Designing a minibinder against an archaeal acetyltransferase

The target was an archaeal ribosomal-protein-alanine N-acetyltransferase, and the starting design was a helical minibinder of 74 residues. Binding was never measured, and every structure and outcome here is a computational prediction.

Target sequence: MNESMKAMMVSTSKGIVIKIRNFEMPDIRRVMEIEEESFLDGDAGLYLELYEEWPEGFLVAEKDNEILGFIVLVLTPEGEGRVFALAVDSGYRGRGIGRALLKTAFNVLRKRKIGYVHLEVRVSNQIARRLYRSVGFMETGFIPFYYKNGEGAIVMRKVL

Starting design: MEEIEKIIAQAEEAAAKGEDVVEYFELLYEQREKIYEKVVANGGKDEEEREKLFYYYRLYLRFYIRYIMKEYLS

A model of the two together, with the target as the first chain:
């Protein structure tokens, strides 16, 4: 059964008002632009597979009809949520959009009675690690040689 | 053709017939873990093996999303 989240107006910690809603296919060009500037090892085809299988897990942040960021979730075989991708347009970073996307994603997972969410993040990505800690993720593991260039990943997990 | 690709092709044929593909998913996991163990044992020094591992992670995840994850959505 498909359950779409209604659009939510969110005021970020920096005082901008954004709309968070489910991804729709017309958003794809803008999502791909943000993805390409944000990730070296991205696989945009997986986003479309996830959209087809579980559209509730794909959210966008929009202001003035412009997509400013997105988050993509996966459900794991172990019954956890996984933040597969989170990205914000480089011109709009540091304004609380990533935090708002995460908090909305947590509510999507809570509505499905999922008790945990985890993610992987590059050891070198201190900015993202700080953001994740600020919303309650804790570093719980490490995967050596996870990224294409051989960089390891920190595994972070949050109780929902 | 890589072994993981042969397994995926067999699984996709089975899925098209309406057959259960969980056993294929388990085989894909085994293939991914086999290359992972090899990469770790060599300290990540072989770039070709690291790139193969990354490719196997991607194939494994795509198969999961497409054929398995829906069983956890209901």
């Amino acid at each position: 059964m498909n359950e779409s989240m209604k659009a939510m107006m969110v005021s970020t910690s920096k005082g901008i008002v954004i709309k968070i809603r489910n991804f729709e296919m017309p958003d794809i060009r803008r999502v791909m632009e943000i993805e390409e500037e944000s990730f070296l090892d991205g696989d945009a085809g997986l986003y479309l597979e996830l959209y087809e299988e579980w559209p509730e897990g794909f959210l966008v942040a929009e202001k003035d009809n412009e997509i400013l960021g997105f988050i993509v979730l996966v459900l794991t075989p172990e019954g956890e949520g996984r933040v597969f991708a989170l990205a914000v347009d480089s011109g709009y970073r540091g304004r609380g959009i990533g935090r708002a996307l995460l908090k909305t994603a947590f509510n999507v997972l809570r509505k499905r009675k999922i008790g945990y969410v985890h993610l992987e993040v590059r050891v070198s990505n201190q900015i993202a690690r700080r953001l994740y800690r600020s919303v309650g993720f804790m570093e719980t593991g490490f995967i050596p040689f996870y990224y294409k260039n051989g960089e390891g990943a920190i595994v972070m997990r949050k109780v929902l | 053709m890589e072994e993981i690709e042969k397994i995926i092709a067999q699984a996709e044929e089975a899925a098209a017939k309406g057959e259960d593909v969980v056993e294929y998913f388990e085989l894909l996991y085994e293939q991914r873990e086999k290359i992972y163990e090899k990469v770790v044992a060599n300290g990540g020094k072989d770039e070709e093996e690291r790139e193969k591992l990354f490719y196997y992670y991607r194939l494994y995840l795509r198969f999961y999303i497409r054929y398995i994850m829906k069983e956890y959505l209901s």

The binder sat on the target mainly through helix 3. Its L61, I65 and M69 covered a hydrophobic patch formed by the target's L46, L50, V74, L75 and F84, while R58, R62 and R66 made salt bridges with the target's D43 and E49. Binder Y64, Y72 and L73 gathered around target residues 75–77. On the other side, Y36, V39 and V40 of helix 2 joined F54 and Y57 against the target's 144–148 loop.

Trial 1. G44S/R50Y made a much poorer predicted binder than the starting design. S44 and Y50 both settled against the target's F145, which the old residues had only grazed, but binder F54 and R58 lost their packing on the target's D41 and D43. Filling the space beside F145 may have shifted helix 3.

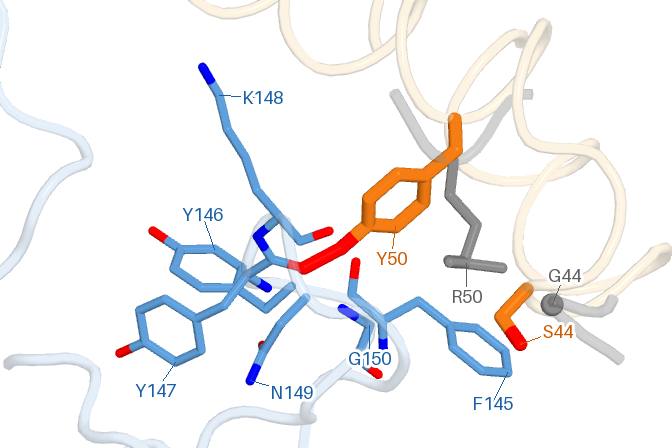
R50Y and G44S near target residues F145 to G150, with old side chains in gray, new ones in orange and the target's residues in blue. Throughout, dashed lines are the polar contacts of just the one model drawn; the text goes by what most predictions agree on, which may be fewer bonds.

Trial 2. With R50P/Y72D, the design was a far poorer predicted binder, and no reliable pose emerged. Proline could have disrupted helix 3, while aspartate replaced a ring that had rested on the target's P77. Either might have been responsible.

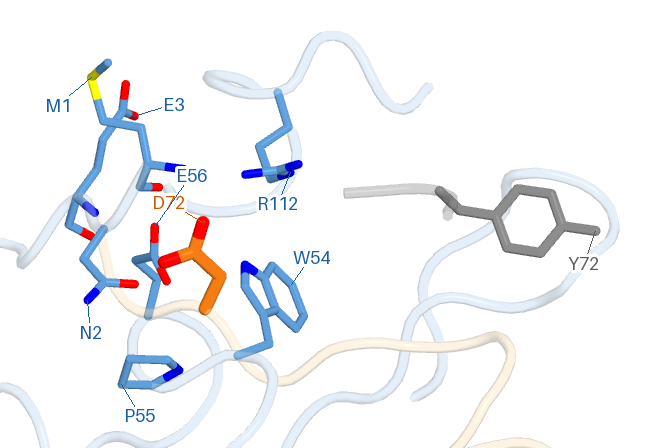
Y72D, with the variant laid onto the earlier design's pose, alongside target W54, P55, E56 and R112.

Trial 3. Y36M/G43F also gave a much poorer predicted binder, whose placement was uncertain. Binder Y36 had leaned on the target's P144, and G43 had just brushed F145. Losing the ring may have mattered, or the binder's loop may have needed glycine's small size and flexibility.

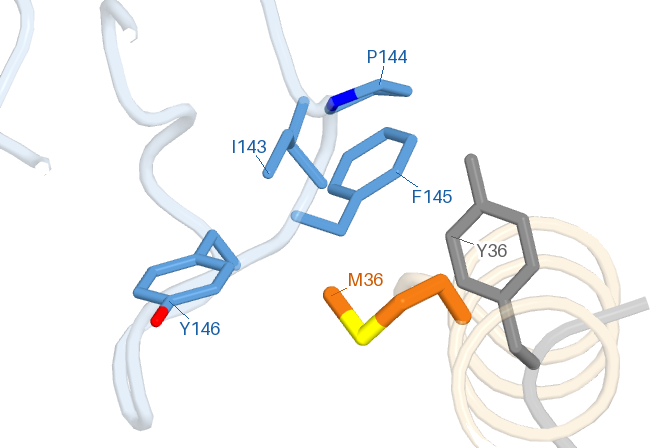
Y36M beside target I143, P144, F145 and Y146.

Trial 4. R58K/R66N/Y72F/L73W left predicted binding about the same. K58 and N66 gave up salt bridges but stayed in contact with the target's D43 and E49, and F72 still lay on P77. W73 left the target's W54 to reach G79 and I114 and hydrogen-bond to the T76 backbone. Gains and losses may have cancelled, and the starting design remained the current lead.

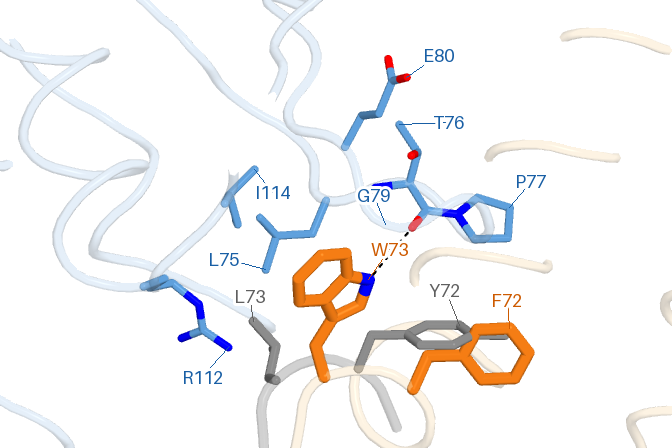
L73W and Y72F among target L75, T76, P77, G79 and I114.

Trial 5. The R58A/Y72K variant was neither a better nor a poorer predicted binder. A58 lost hold of the target's D43, while K72 lay along L75 and P77 and hydrogen-bonded to the P77 backbone. Neither the salt bridge at 58 nor the ring at 72 appeared essential.

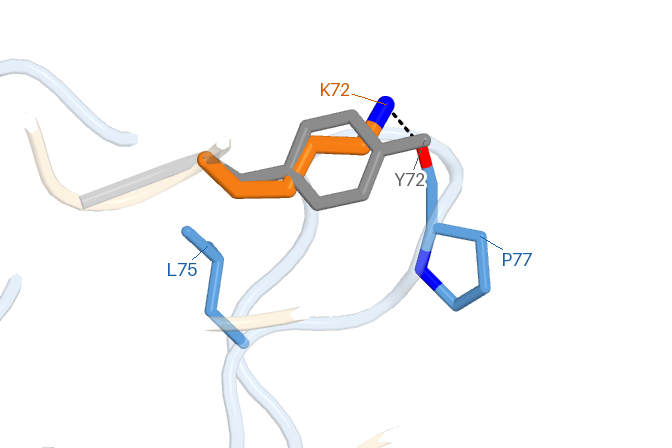
Y72K next to target L75 and P77.

Trial 6. A poorer predicted binder came from Y36E/V40T/L61M/R62H. The more polar E36 and T40 no longer held the target's P144 and F145. M61 kept leucine's partners, L46 and F84, and H62 traded salt bridges to the target's D43 and E49 for hydrogen bonds. Helix 2's looser grip was a plausible cause, though nothing isolated it.

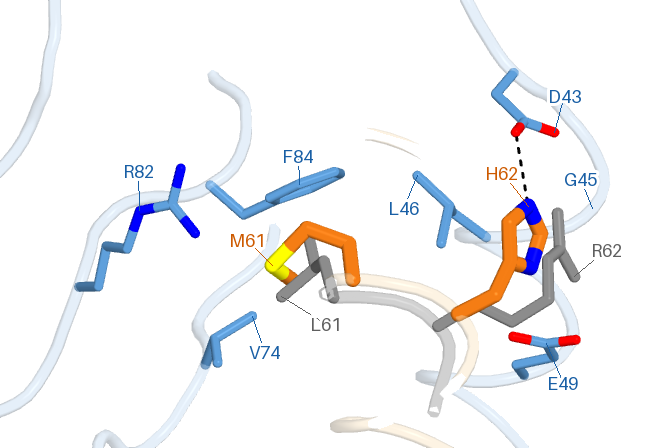
R62H and L61M with target D43, L46, E49 and F84.

Trial 7. R58Y/I65V produced a comparable predicted binder. Y58 replaced its salt bridge with packing on the target's D43 and L46, and the smaller V65 still reached E49 and L50. Binder R62 lost its bridge to D43 and M69 slipped off L50, at little apparent net cost.

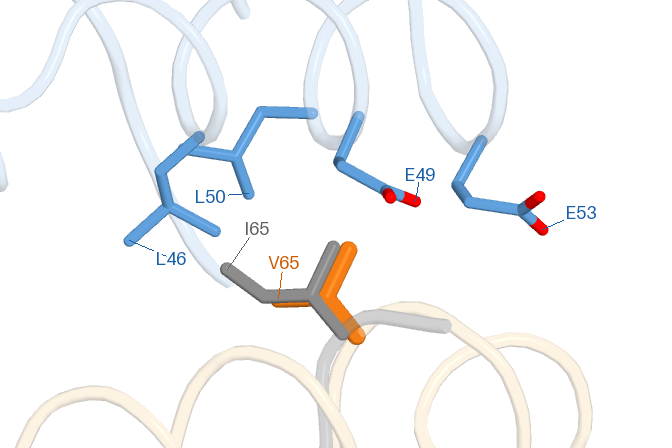
I65V against target L46, E49, L50 and E53.

Trial 8. G43A/F54S/L61I/I65E was a much poorer predicted binder and could not be placed with confidence. S54 removed a ring that had touched the target's D41, Y147 and K148, while E65 put a negative charge where isoleucine had met the target's L50 and acidic E49. Repulsion was a reasonable suspect, but the changes at 43 and 61 could also have contributed.

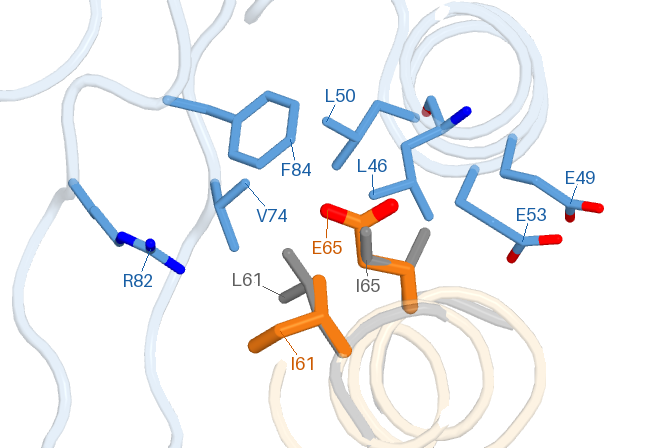
I65E and L61I, with the variant laid onto the earlier design's pose, near target L46, E49, L50 and F84.

Trial 9. F54H/Y64W was a better predicted binder and became the current lead. W64 kept tyrosine's hydrogen bond to the target's L75 backbone and its packing on L75, T76 and P77, perhaps covering them better with its larger ring. H54 retained only the contact with K148. Elsewhere, binder R50 gained a hydrogen bond to the K148 backbone, I65 reached V74 and L73 packed against R112, although Y72 left P77. The credit belonged to the pair, and both were carried forward.

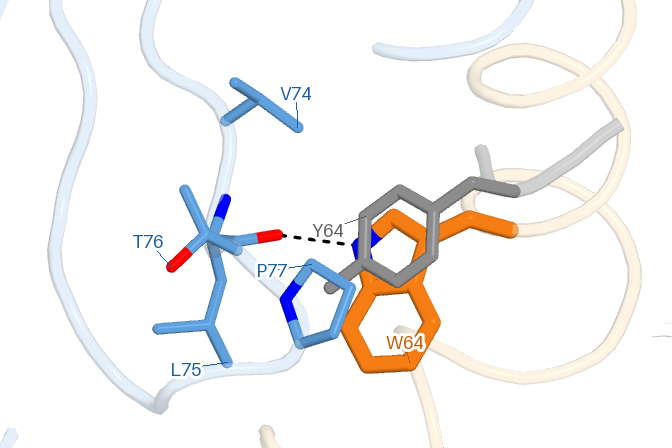
Y64W beside target V74, L75, T76 and P77.

Trial 10. Adding F25Y/Y29D gave a poorer predicted binder than the current lead. Y25 rested on the target's P77 as F25 had, and position 29 made no lasting contact either way. Binder Y57 lost its packing on the target's Y146, but the contacts offered no clear explanation.

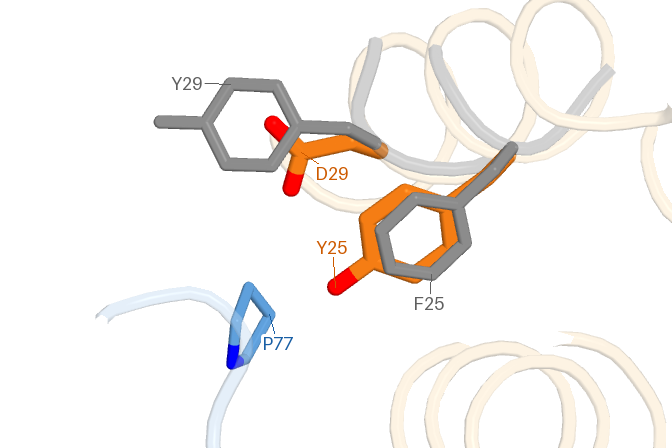
F25Y and Y29D with target P77.

Trial 11. E51D/Y72L made essentially no difference to predicted binding. D51 only grazed the target's K148, and L72, like the tyrosine before it, scarcely met L75. Both positions seemed peripheral in this pose.

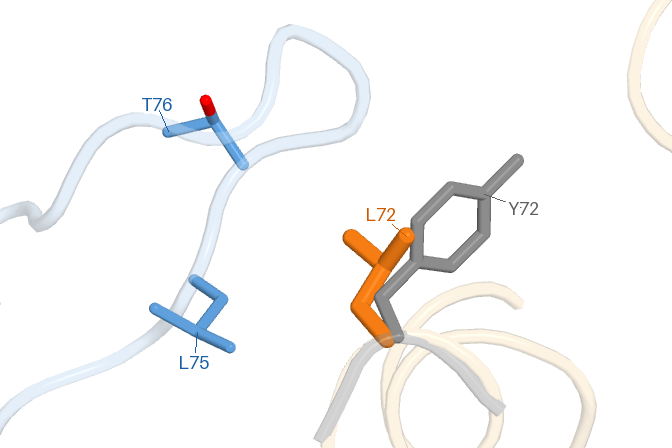
Y72L near target L75 and T76.

Trial 12. L28I/Y36H/D46S/L73Y yielded a better predicted binder, the new current lead. Y73 gave up packing on the target's W54 and R112 but kept its backbone hydrogen bond to R112. It lay against L75, T76, G79 and I114 and hydrogen-bonded to the backbones of T76, G79 and E80, a site suited to a ring with a polar tip. H36 turned a glancing contact into a hydrogen bond to the target's P144 backbone. Binder V40 also packed on P144 and F145, and Y72 bonded to the P77 backbone. I28 and S46 made no steady contact. All four were kept, with positions 36 and 73 the likeliest contributors.

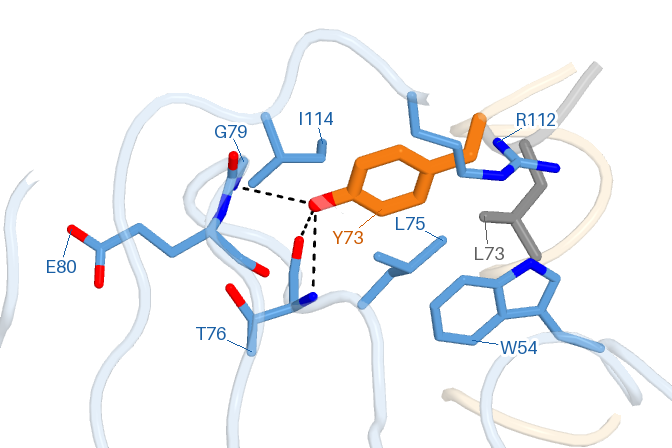
L73Y among target W54, L75, T76, G79, E80, R112 and I114.

Trial 13. F25D/V40Y/R50T/R58A resulted in a far poorer predicted binder with no dependable pose. The replaced residues had held the target's P77, P144 and F145, the K148 backbone, and D43, respectively. Since R58A had been tolerated in trial 5, suspicion fell more on the other substitutions.

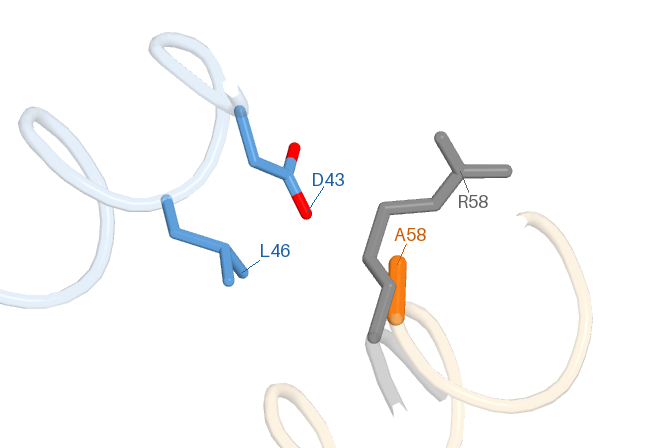
R58A, with the variant laid onto the earlier design's pose, near target D43 and L46.

Trial 14. F25Y/Y73L was a poorer predicted binder than the current lead. Y25 stayed on the target's P77, while the restored leucine returned to W54 and lost the hydrogen bonds to T76, G79 and E80. That loss could explain the decline, although F25Y had also been part of a setback in trial 10.

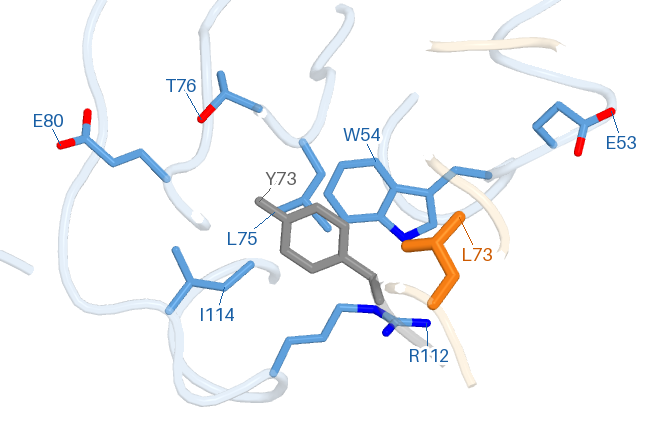
Y73L with target W54, L75, T76, E80 and R112.

Trial 15. Y29D/Y73L likewise gave a poorer predicted binder. D29 stayed clear of the target, L73 again lacked tyrosine's side-chain hydrogen bonds, and binder V40 came off the target's P144. The repeated decline supported tyrosine at 73, with the caveat that Y29D had shared in that same earlier setback.

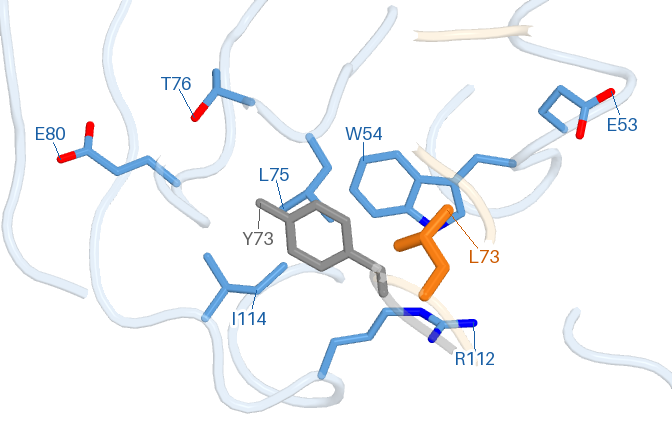
Y73L beside target L75, T76, E80, R112 and I114.

Trial 16. After R58Q/R62K, the design was an equivalent predicted binder. Q58 hydrogen-bonded to the target's D43 in place of a salt bridge, and K62 kept the packing on L46 and E49 without bridging to E49. This acidic edge again seemed accommodating, and the current lead stood.

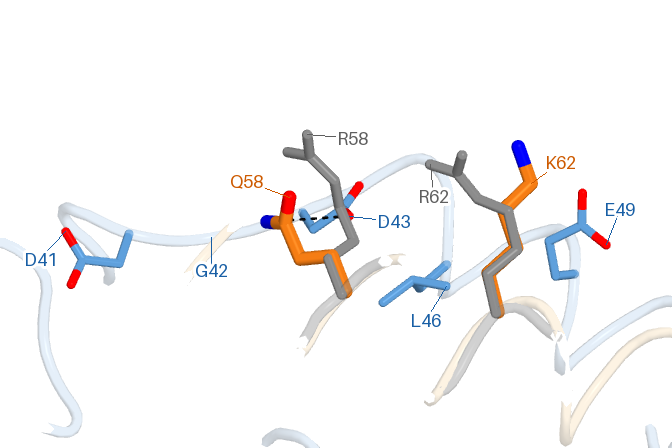
R58Q and R62K facing target D43, L46 and E49.

Trial 17. H36W/W64L made a much poorer predicted binder, with no trustworthy pose. H36 had hydrogen-bonded to the target's P144 backbone, and W64 had bonded to the L75 backbone while covering residues 75–77. Leucine's side chain could not supply that bond, and tryptophan may have been too bulky at 36, but the two effects could not be separated.

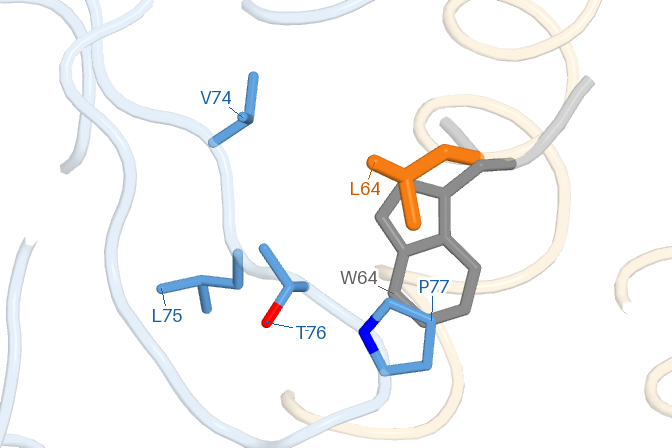
W64L next to target V74, L75, T76 and P77.

The best design was the one from trial 12, carrying L28I/Y36H/D46S/F54H/Y64W/L73Y. It was a much better predicted binder than the start, with a confidently modelled interface.

Final design: MEEIEKIIAQAEEAAAKGEDVVEYFELIYEQREKIHEKVVANGGKSEEEREKLHYYYRLYLRFWIRYIMKEYYS

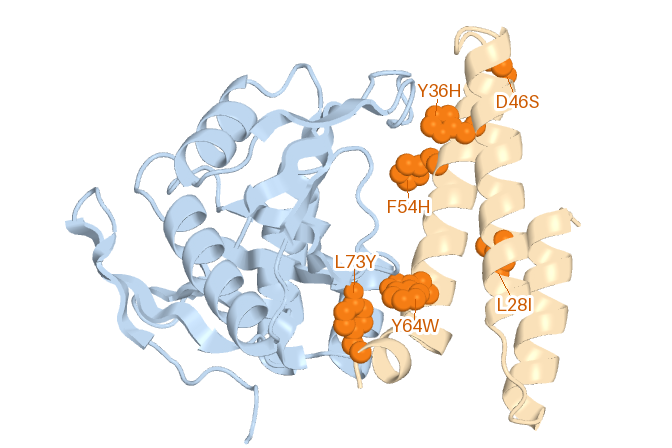
The final complex, with the target in pale blue, the binder in pale orange and the side chains that differ from the start as orange spheres.

For this target, the predictions favored a hydrophobic centre on helix 3, with binder L61, I65 and M69 covering the target's L46, L50, V74, L75 and F84. Beside it, they favored aromatic side chains able to hydrogen-bond to the target's backbone: tryptophan at 64 for L75, and tyrosine at 73 for T76, G79 and E80. Along the target's 144–148 loop, the preferred combination was histidine at 36 and 54, valine at 39 and 40, arginine at 50 and tyrosine at 57. Binder positions 58 and 72 accepted varied side chains, and individual salt bridges to the target's D43 and E49 seemed dispensable.

The predictions argued against an acidic residue at binder position 65, proline in helix 3, leucine at 64, and replacing F25, V40, R50 or the loop glycines at 43 and 44. Because substitutions always came in groups, these preferences remained inferences about any single position.